# Mutations at the interface between a minibinder and an oxidoreductase

An alanine with its backbone available for strand pairing marks this site on the target, an oxidoreductase. The binder is a minibinder of 94 residues. All structures and mutation effects described here come from computation, and none has been measured experimentally.

Target sequence: MTGGPGSTTSEFVRDVMTPGVVAVRPDASLVEAAQLMRAQDIGDVVVADGQDVVGVLTDRDIAVRAVAEGLDPLTVSAGAVCTPDPVMVVPDDPVSAAIALMRARAVRRLPVVENGLPVGMVSLGDLAEARDPDSALADISRAAPDGARDSGGRDTL

Starting binder sequence: GSFEAEAVATDEDGVEYRYVAVAEPIGEASGRAVYLLEVINMNRDPPAISLNRGNADNALAFLRRLARNEPNPAQREIFERLADEFEAFAERNR

Structure prediction before any mutation:
Amino acid sequence: MTGGPGSTTSEFVRDVMTPGVVAVRPDASLVEAAQLMRAQDIGDVVVADGQDVVGVLTDRDIAVRAVAEGLDPLTVSAGAVCTPDPVMVVPDDPVSAAIALMRARAVRRLPVVENGLPVGMVSLGDLAEARDPDSALADISRAAPDGARDSGGRDTL
Amino acid sequence: GSFEAEAVATDEDGVEYRYVAVAEPIGEASGRAVYLLEVINMNRDPPAISLNRGNADNALAFLRRLARNEPNPAQREIFERLADEFEAFAERNR
Repeated sequence: MTGGPGSTTSEFVRDVMTPGVVAVRPDASLVEAAQLMRAQDIGDVVVADGQDVVGVLTDRDIAVRAVAEGLDPLTVSAGAVCTPDPVMVVPDDPVSAAIALMRARAVRRLPVVENGLPVGMVSLGDLAEARDPDSALADISRAAPDGARDSGGRDTL
Repeated sequence: GSFEAEAVATDEDGVEYRYVAVAEPIGEASGRAVYLLEVINMNRDPPAISLNRGNADNALAFLRRLARNEPNPAQREIFERLADEFEAFAERNR
């Protein structure tokens, strides 16, 4: 391709994904999961049992599925509340396919898996920044200070 | 190469915190080893485990974020030490 930044080289998930996956075990309490979300400045975590991805748990899931139901987040597990069997992408998937899946499933992040091995996460904010670094969404993603990022990290996109 | 380290620190109230970090290579992606990093809070029963799956740079960033965002100074010190030890491990295993 030409030497211009952000040309066609950002067309694949591998080019825009955040390498690495943050996870909790299914028996982790919701408090532990929320603490990890705070510690990593993210709005969701993967729920994993060893090598197996069990689900995805979001801060919205904690609020809506546990707190709103009067459940005790100290004792209720991530496995009990997560969304099971998450949709995943591969590094060679086009970015357009990842965007379509995020919209269809109303999720803001997808695990990226290669040869059965989780290798990264791709988010709508990452995709917005890669396509238009001056957009309002990219500006919001960059501007959040430590501990305040939740304003842009929700699954509503 | 596998990584294992333990860090212990005591806060101003005399509470001792103990964490163990373990990283095992579990495969490769893009020509780089992928680690399963477990950060284990030994103060919990059963021990609480936080996970990161990624290459060495991802694992180090994960540990540094644990430290950066930790309000308890003793636990922050633990995460900084675990991150420093992992960084040294990663340098040796380039």

In the starting design, the first lead, binder strand 4 pairs with a target strand through backbone hydrogen bonds from L51 to that alanine, A23, and from R53 to target V21. Binder helix 1 sets F62, R65 and N69 against the target helix bearing L36, A39 and Q40. Binder I26 and V34 rest on target L117, and binder R44 forms a salt bridge with target E32.

## F62Y

The helix 1 mutation F62Y is expected to reduce affinity. Binder F62 lies against target V22, L36 and Q40 and shares a backbone hydrogen bond with Q40. An added hydroxyl may be hard to accommodate at the tip of this rigid ring, but the variant cannot be placed reliably on the target, so the cause is uncertain. The starting design remains the current lead.

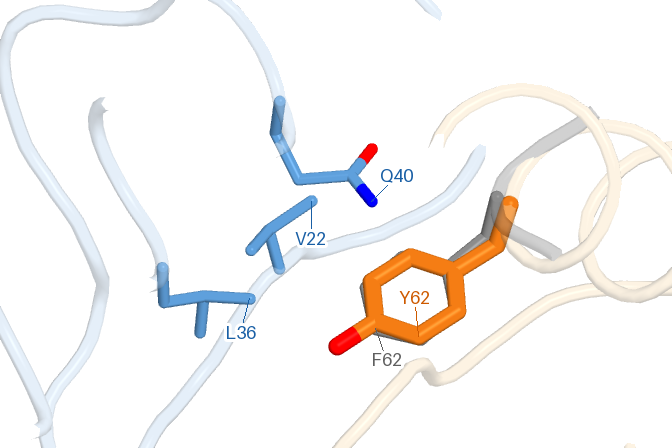
Binder F62Y beside target V22, L36 and Q40, with the old side chain in gray, the new one in orange and target residues in blue. In every panel, a dashed line is a polar contact in that particular model; the text goes by what most predictions agree on, which may be fewer bonds.

## A29Y

With A29Y in strand 2, computed binding stays about the same. The alanine only grazes target E114 and V119, whereas the tyrosine reaches target M17, P91 and V119. Covering this extra surface brings no evident benefit, and the mutation is not kept.

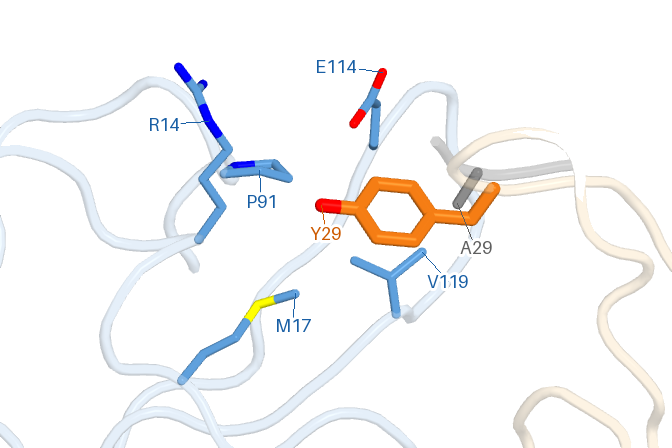
Binder A29Y with target R14, M17, P91, E114 and V119.

## R65V

The modelled interaction gets weaker with R65V in helix 1. Binder R65 lies along target Q40 and hydrogen bonds to it. A valine side chain cannot form that bond, and its branching is unfavorable in helices. Either could contribute, although the variant has no dependable bound structure to confirm this. R65 is retained.

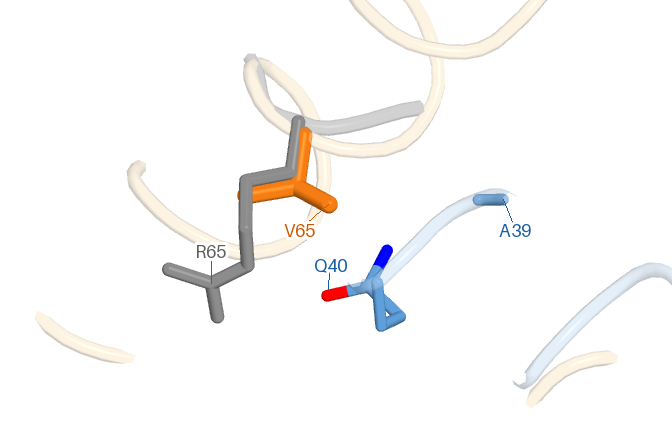
Binder R65V, laid onto the earlier design's pose, near target A39 and Q40.

## F62Y and R68M

Combining F62Y with R68M, both in helix 1, lowers computed binding. In the current lead, R68 makes no persistent contact with the target, while F62 meets target V22, L36 and Q40. The variant's placement is again uncertain. Methionine evidently does not rescue the tyrosine, and both mutations are dropped.

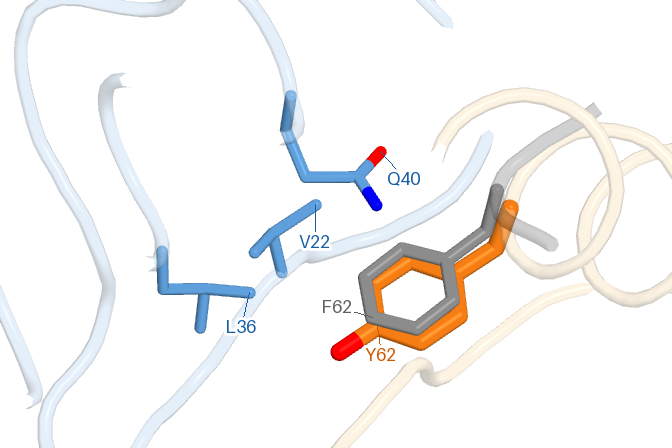
Binder F62Y in the double variant, with target V22, L36 and Q40.

## N52F

N52F, in strand 4, is expected to enhance affinity greatly. The asparagine hydrogen bonds to the backbone of target V21, whereas the phenylalanine spreads across target G20, V21 and V22. Glycine leaves the backbone accessible to a flat ring and the valines are nonpolar, so burying this stretch probably outweighs the lost bond. This variant becomes the current lead.

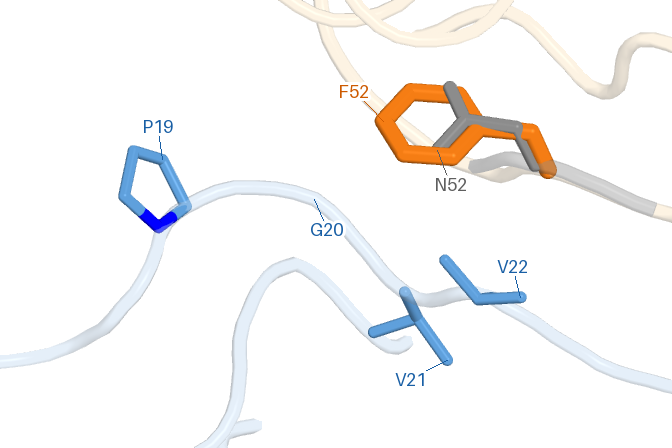
Binder N52F with target P19, G20, V21 and V22.

## I26V and S50V

Together, I26V in strand 2 and S50V in strand 4 leave the modelled interaction essentially unchanged. Binder residue 26 shifts its contact from target L117 to target Q51, and V50 touches target L36 as the serine does. Contacts between binder A29 and target E114, and between binder L51 and target V24, disappear. The mutations may be individually neutral or may offset each other, and neither is carried forward.

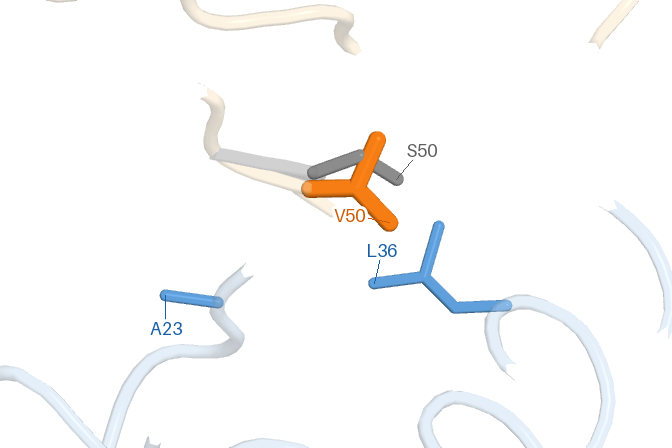
Binder S50V with target A23 and L36.

## L51Q

Computed binding goes up sharply with L51Q in strand 4. The glutamine keeps both the backbone hydrogen bond and the packing with target A23, while losing leucine's contact with target V24. These contacts do not explain so large a gain. One possibility is that an unbranched, flexible side chain fits more easily beside the paired strands. L51Q joins N52F in the current lead.

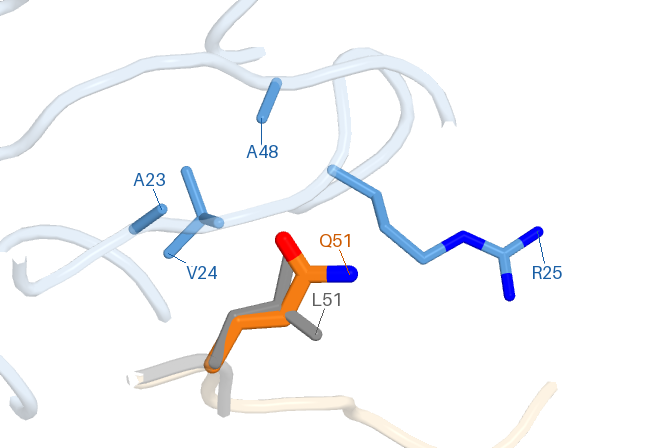
Binder L51Q with target A23, V24, R25 and A48.

## A48S

A48S, also in strand 4, is expected to have little effect on affinity. Alanine and serine both sit against target E32, and the new hydroxyl gains no hydrogen bond to the carboxylate. The current lead keeps its alanine.

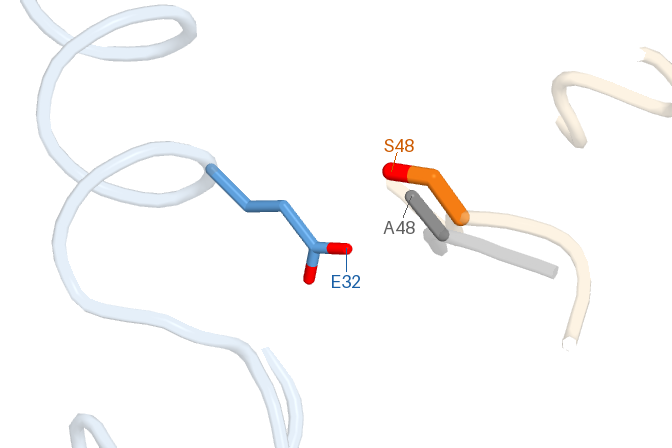
Binder A48S beside target E32.

## E28D and S50T

The pairing of E28D in strand 2 with S50T in strand 4 weakens the modelled interaction. Either acid at binder position 28 only brushes target N115 and L117, and threonine preserves the serine's contact with target L36. The contacts offer no explanation for the decline, which cannot be assigned to either mutation alone. Both are discarded.

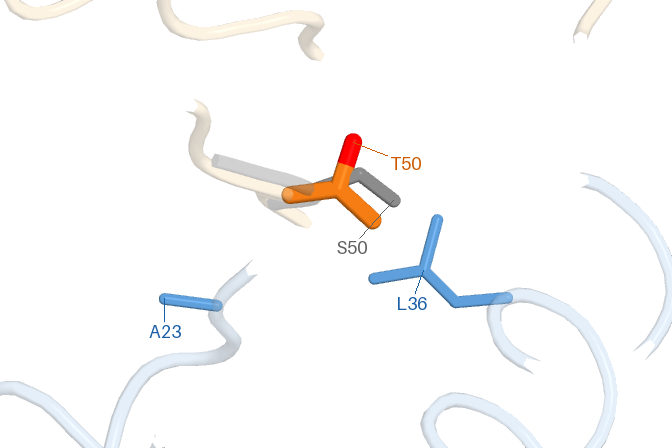
Binder S50T with target A23 and L36.

## Q51F

Binder Q51F is expected to reduce affinity severely. The backbone hydrogen bond and packing with target A23 persist, and the ring adds contacts with target V24, R25 and A48. More contact is therefore no guarantee of a better design. A rigid, bulky ring may crowd the junction between the strands, and the current lead retains glutamine.

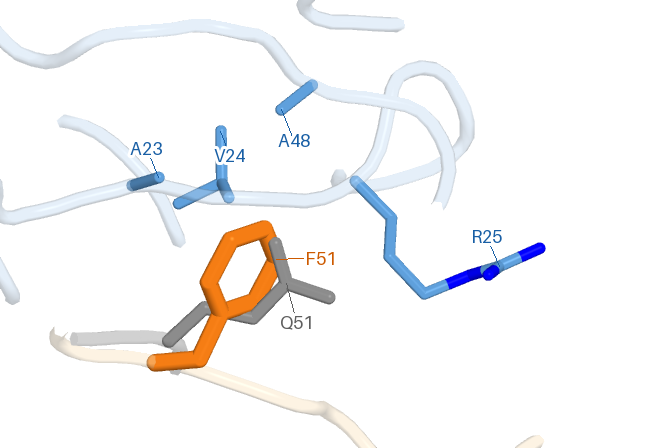
Binder Q51F with target A23, V24, R25 and A48.

## Q51H

With binder Q51H, computed binding goes down steeply. Histidine maintains the interactions with target A23 and also touches target R25. Because this ring is polar and smaller than phenylalanine's, the result suggests that shape matters more here than hydrophobicity. The mutation is not adopted.

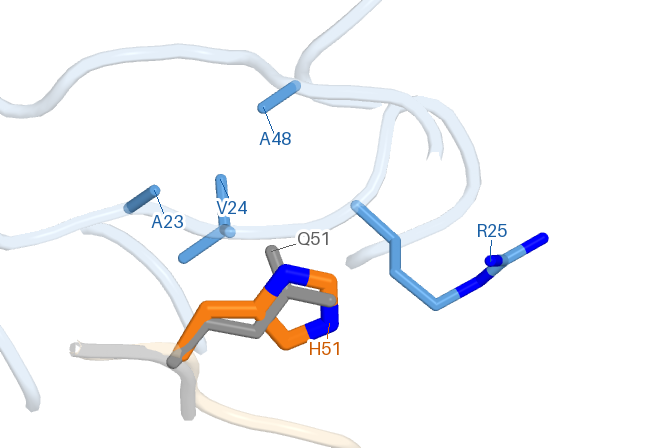
Binder Q51H with target A23, V24, R25 and A48.

## G27L and Q51W

The modelled interaction gets much weaker when G27L in strand 2 accompanies binder Q51W. G27 has a glancing contact with target L117, while L27 finds no consistent partner. W51 stays paired with target A23 and reaches target A48.

The surrounding interface also shifts. Binder I26 leaves target L117, binder R53 trades its hydrogen bond to the backbone of target G50 for one to that of target P118, and binder N58 gains a bond to the backbone of target P19. The loss is consistent with the other rings at position 51, although G27L may contribute. Neither mutation is kept.

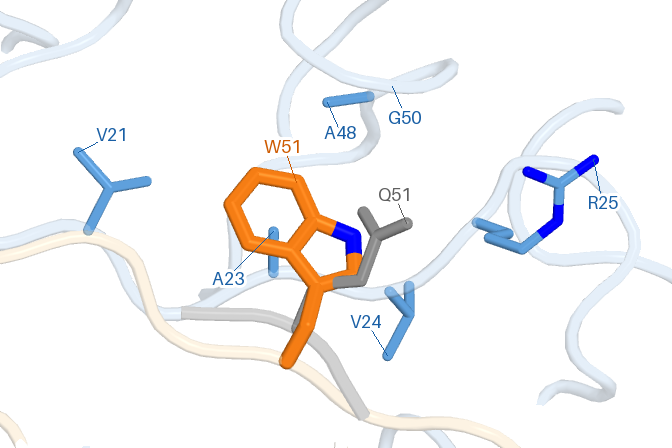
Binder Q51W with target V21, A23, V24, R25, A48 and G50.

## Q51M and R53L

The strand 4 mutations Q51M and R53L together are expected to enhance affinity. Both backbone hydrogen bonds, to target A23 and V21, survive. Methionine extends the packing from target A23 to V24, R25 and G50. Leucine gives up arginine's hydrogen bond to the backbone of target G50, keeps the contact with target P118, and adds packing against target V21 and Q51. Elsewhere, binder I26 now meets target Q51 and binder L36 meets target G50.

A flexible methionine plausibly follows a surface that rings fit poorly, while leucine suits the nonpolar valine and proline. Their separate contributions are unknown, and both enter the current lead.

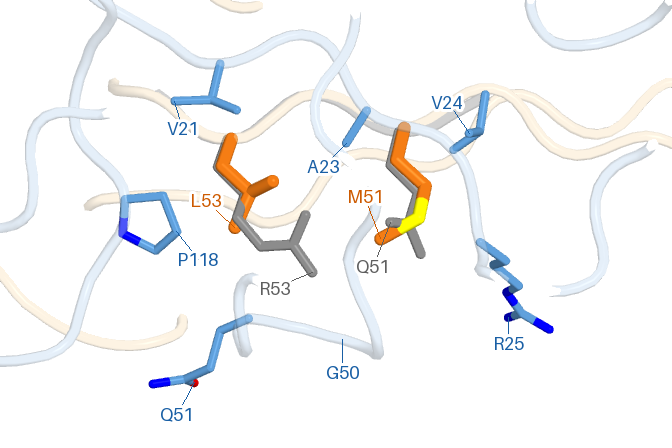
Binder Q51M and R53L with target V21, A23, V24, R25, G50, Q51 and P118.

## S30R

Computed binding holds roughly steady with the loop mutation S30R. Serine hydrogen bonds to target R14, whereas arginine brings a like charge close to R14 and leans on target E114, which binder A29 no longer touches. The new contact may offset the repulsion and the lost interactions. S30 stays in the current lead.

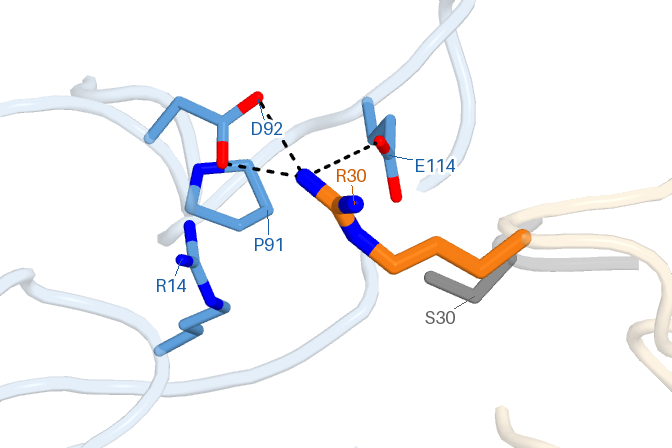
Binder S30R with target R14, P91, D92 and E114.

## F62K

F62K in helix 1 makes little difference to predicted affinity. Lysine loses the ring's packing with target L36 and Q40 but retains the contact with target V22 and the backbone hydrogen bond with Q40. It also touches target G20 and bonds to the backbone of target P19.

Meanwhile, binder F52 moves from target G20 and V21 to target L36 and Q40, and binder R65 redirects its hydrogen bond to the backbone of Q40. F52 appears to compensate by covering the vacated surface. The variant is not carried forward.

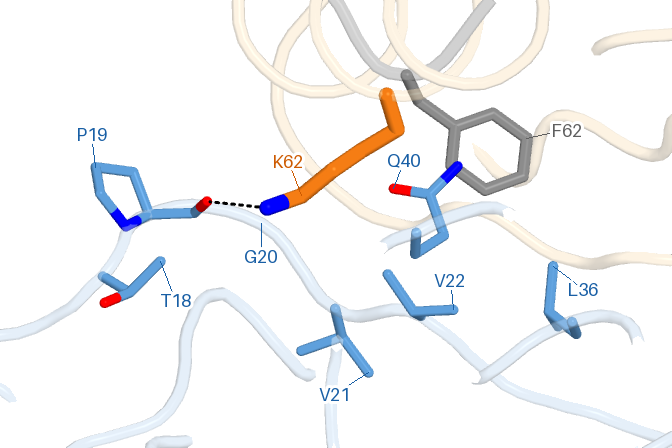
Binder F62K with target T18, P19, G20, V21, V22, L36 and Q40.

## N58S

The modelled interaction is about as strong with N58S in helix 1 as without it. Both side chains rest against target P19, suggesting that this contact does not require the amide. The current lead is unchanged.

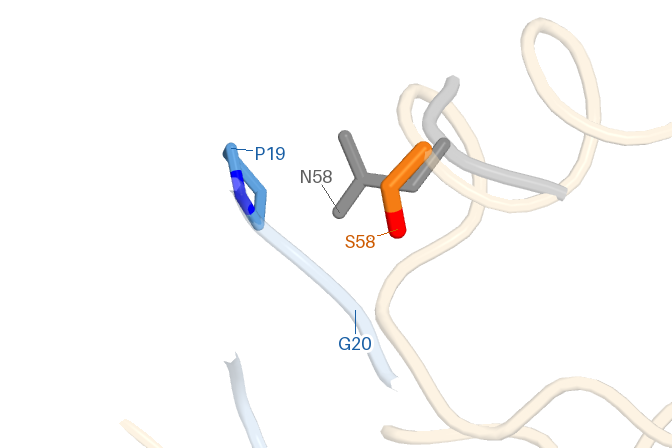
Binder N58S with target P19 and G20.

## R65S

R65S in helix 1 leaves computed binding near that of the current lead. Serine still hydrogen bonds to target Q40, though without arginine's packing. Binder I26 loses its contact with target Q51, and binder F62 loses its backbone bond with Q40. The contrast with valine suggests that hydrogen bonding matters more here than length or charge, although the two mutations are made in different leads. R65 is retained.

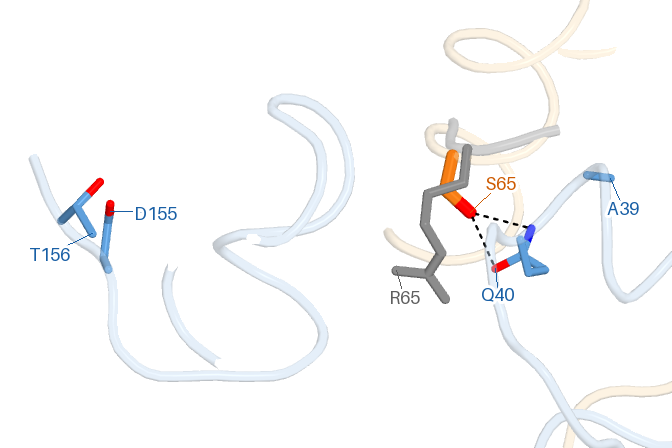
Binder R65S with target A39, Q40, D155 and T156.

## The design with L51M, N52F and R53L

The best design overall carries L51M, N52F and R53L, with position 51 reached by way of glutamine. Its predicted binding is far stronger than that of the starting design, and its interface is modelled with confidence.

Final binder sequence: GSFEAEAVATDEDGVEYRYVAVAEPIGEASGRAVYLLEVINMNRDPPAISMFLGNADNALAFLRRLARNEPNPAQREIFERLADEFEAFAERNR

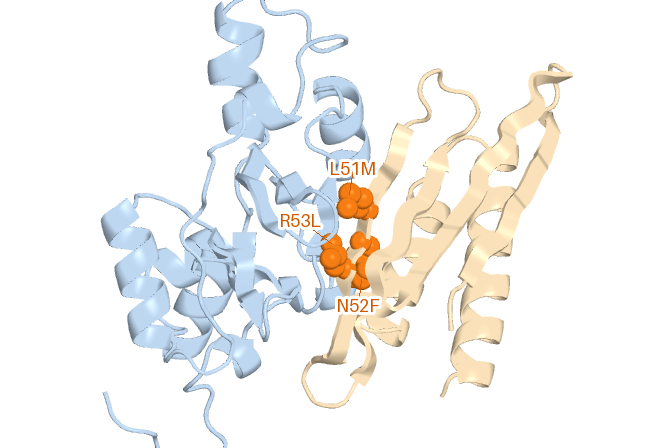
The final complex, with the target in pale blue, the binder in pale orange and side chains that differ from the start as orange spheres.

## What the predictions favor against this target

The predictions favor a binder strand that pairs with target A23 and V21 through the backbone of positions 51 and 53. Between them, position 52 benefits from a phenylalanine covering target G20 to V22. Position 51 does best with an unbranched, flexible side chain, either glutamine or, alongside leucine at 53, methionine. That leucine supplies nonpolar contact with target V21 and P118, although its benefit is seen only as part of the pair.

On binder helix 1, the models favor phenylalanine at 62 against target V22, L36 and Q40, with lysine tolerated when F52 is present. Position 65 appears to need a hydrogen bond partner for target Q40, and either arginine or serine serves. The mutations tried at binder positions 29, 30, 48 and 58 offer no computed advantage.

The predictions argue most strongly against aromatic rings at binder position 51, even though they touch more of the target. They also disfavor tyrosine at 62, valine at 65 and the combination of E28D with S50T.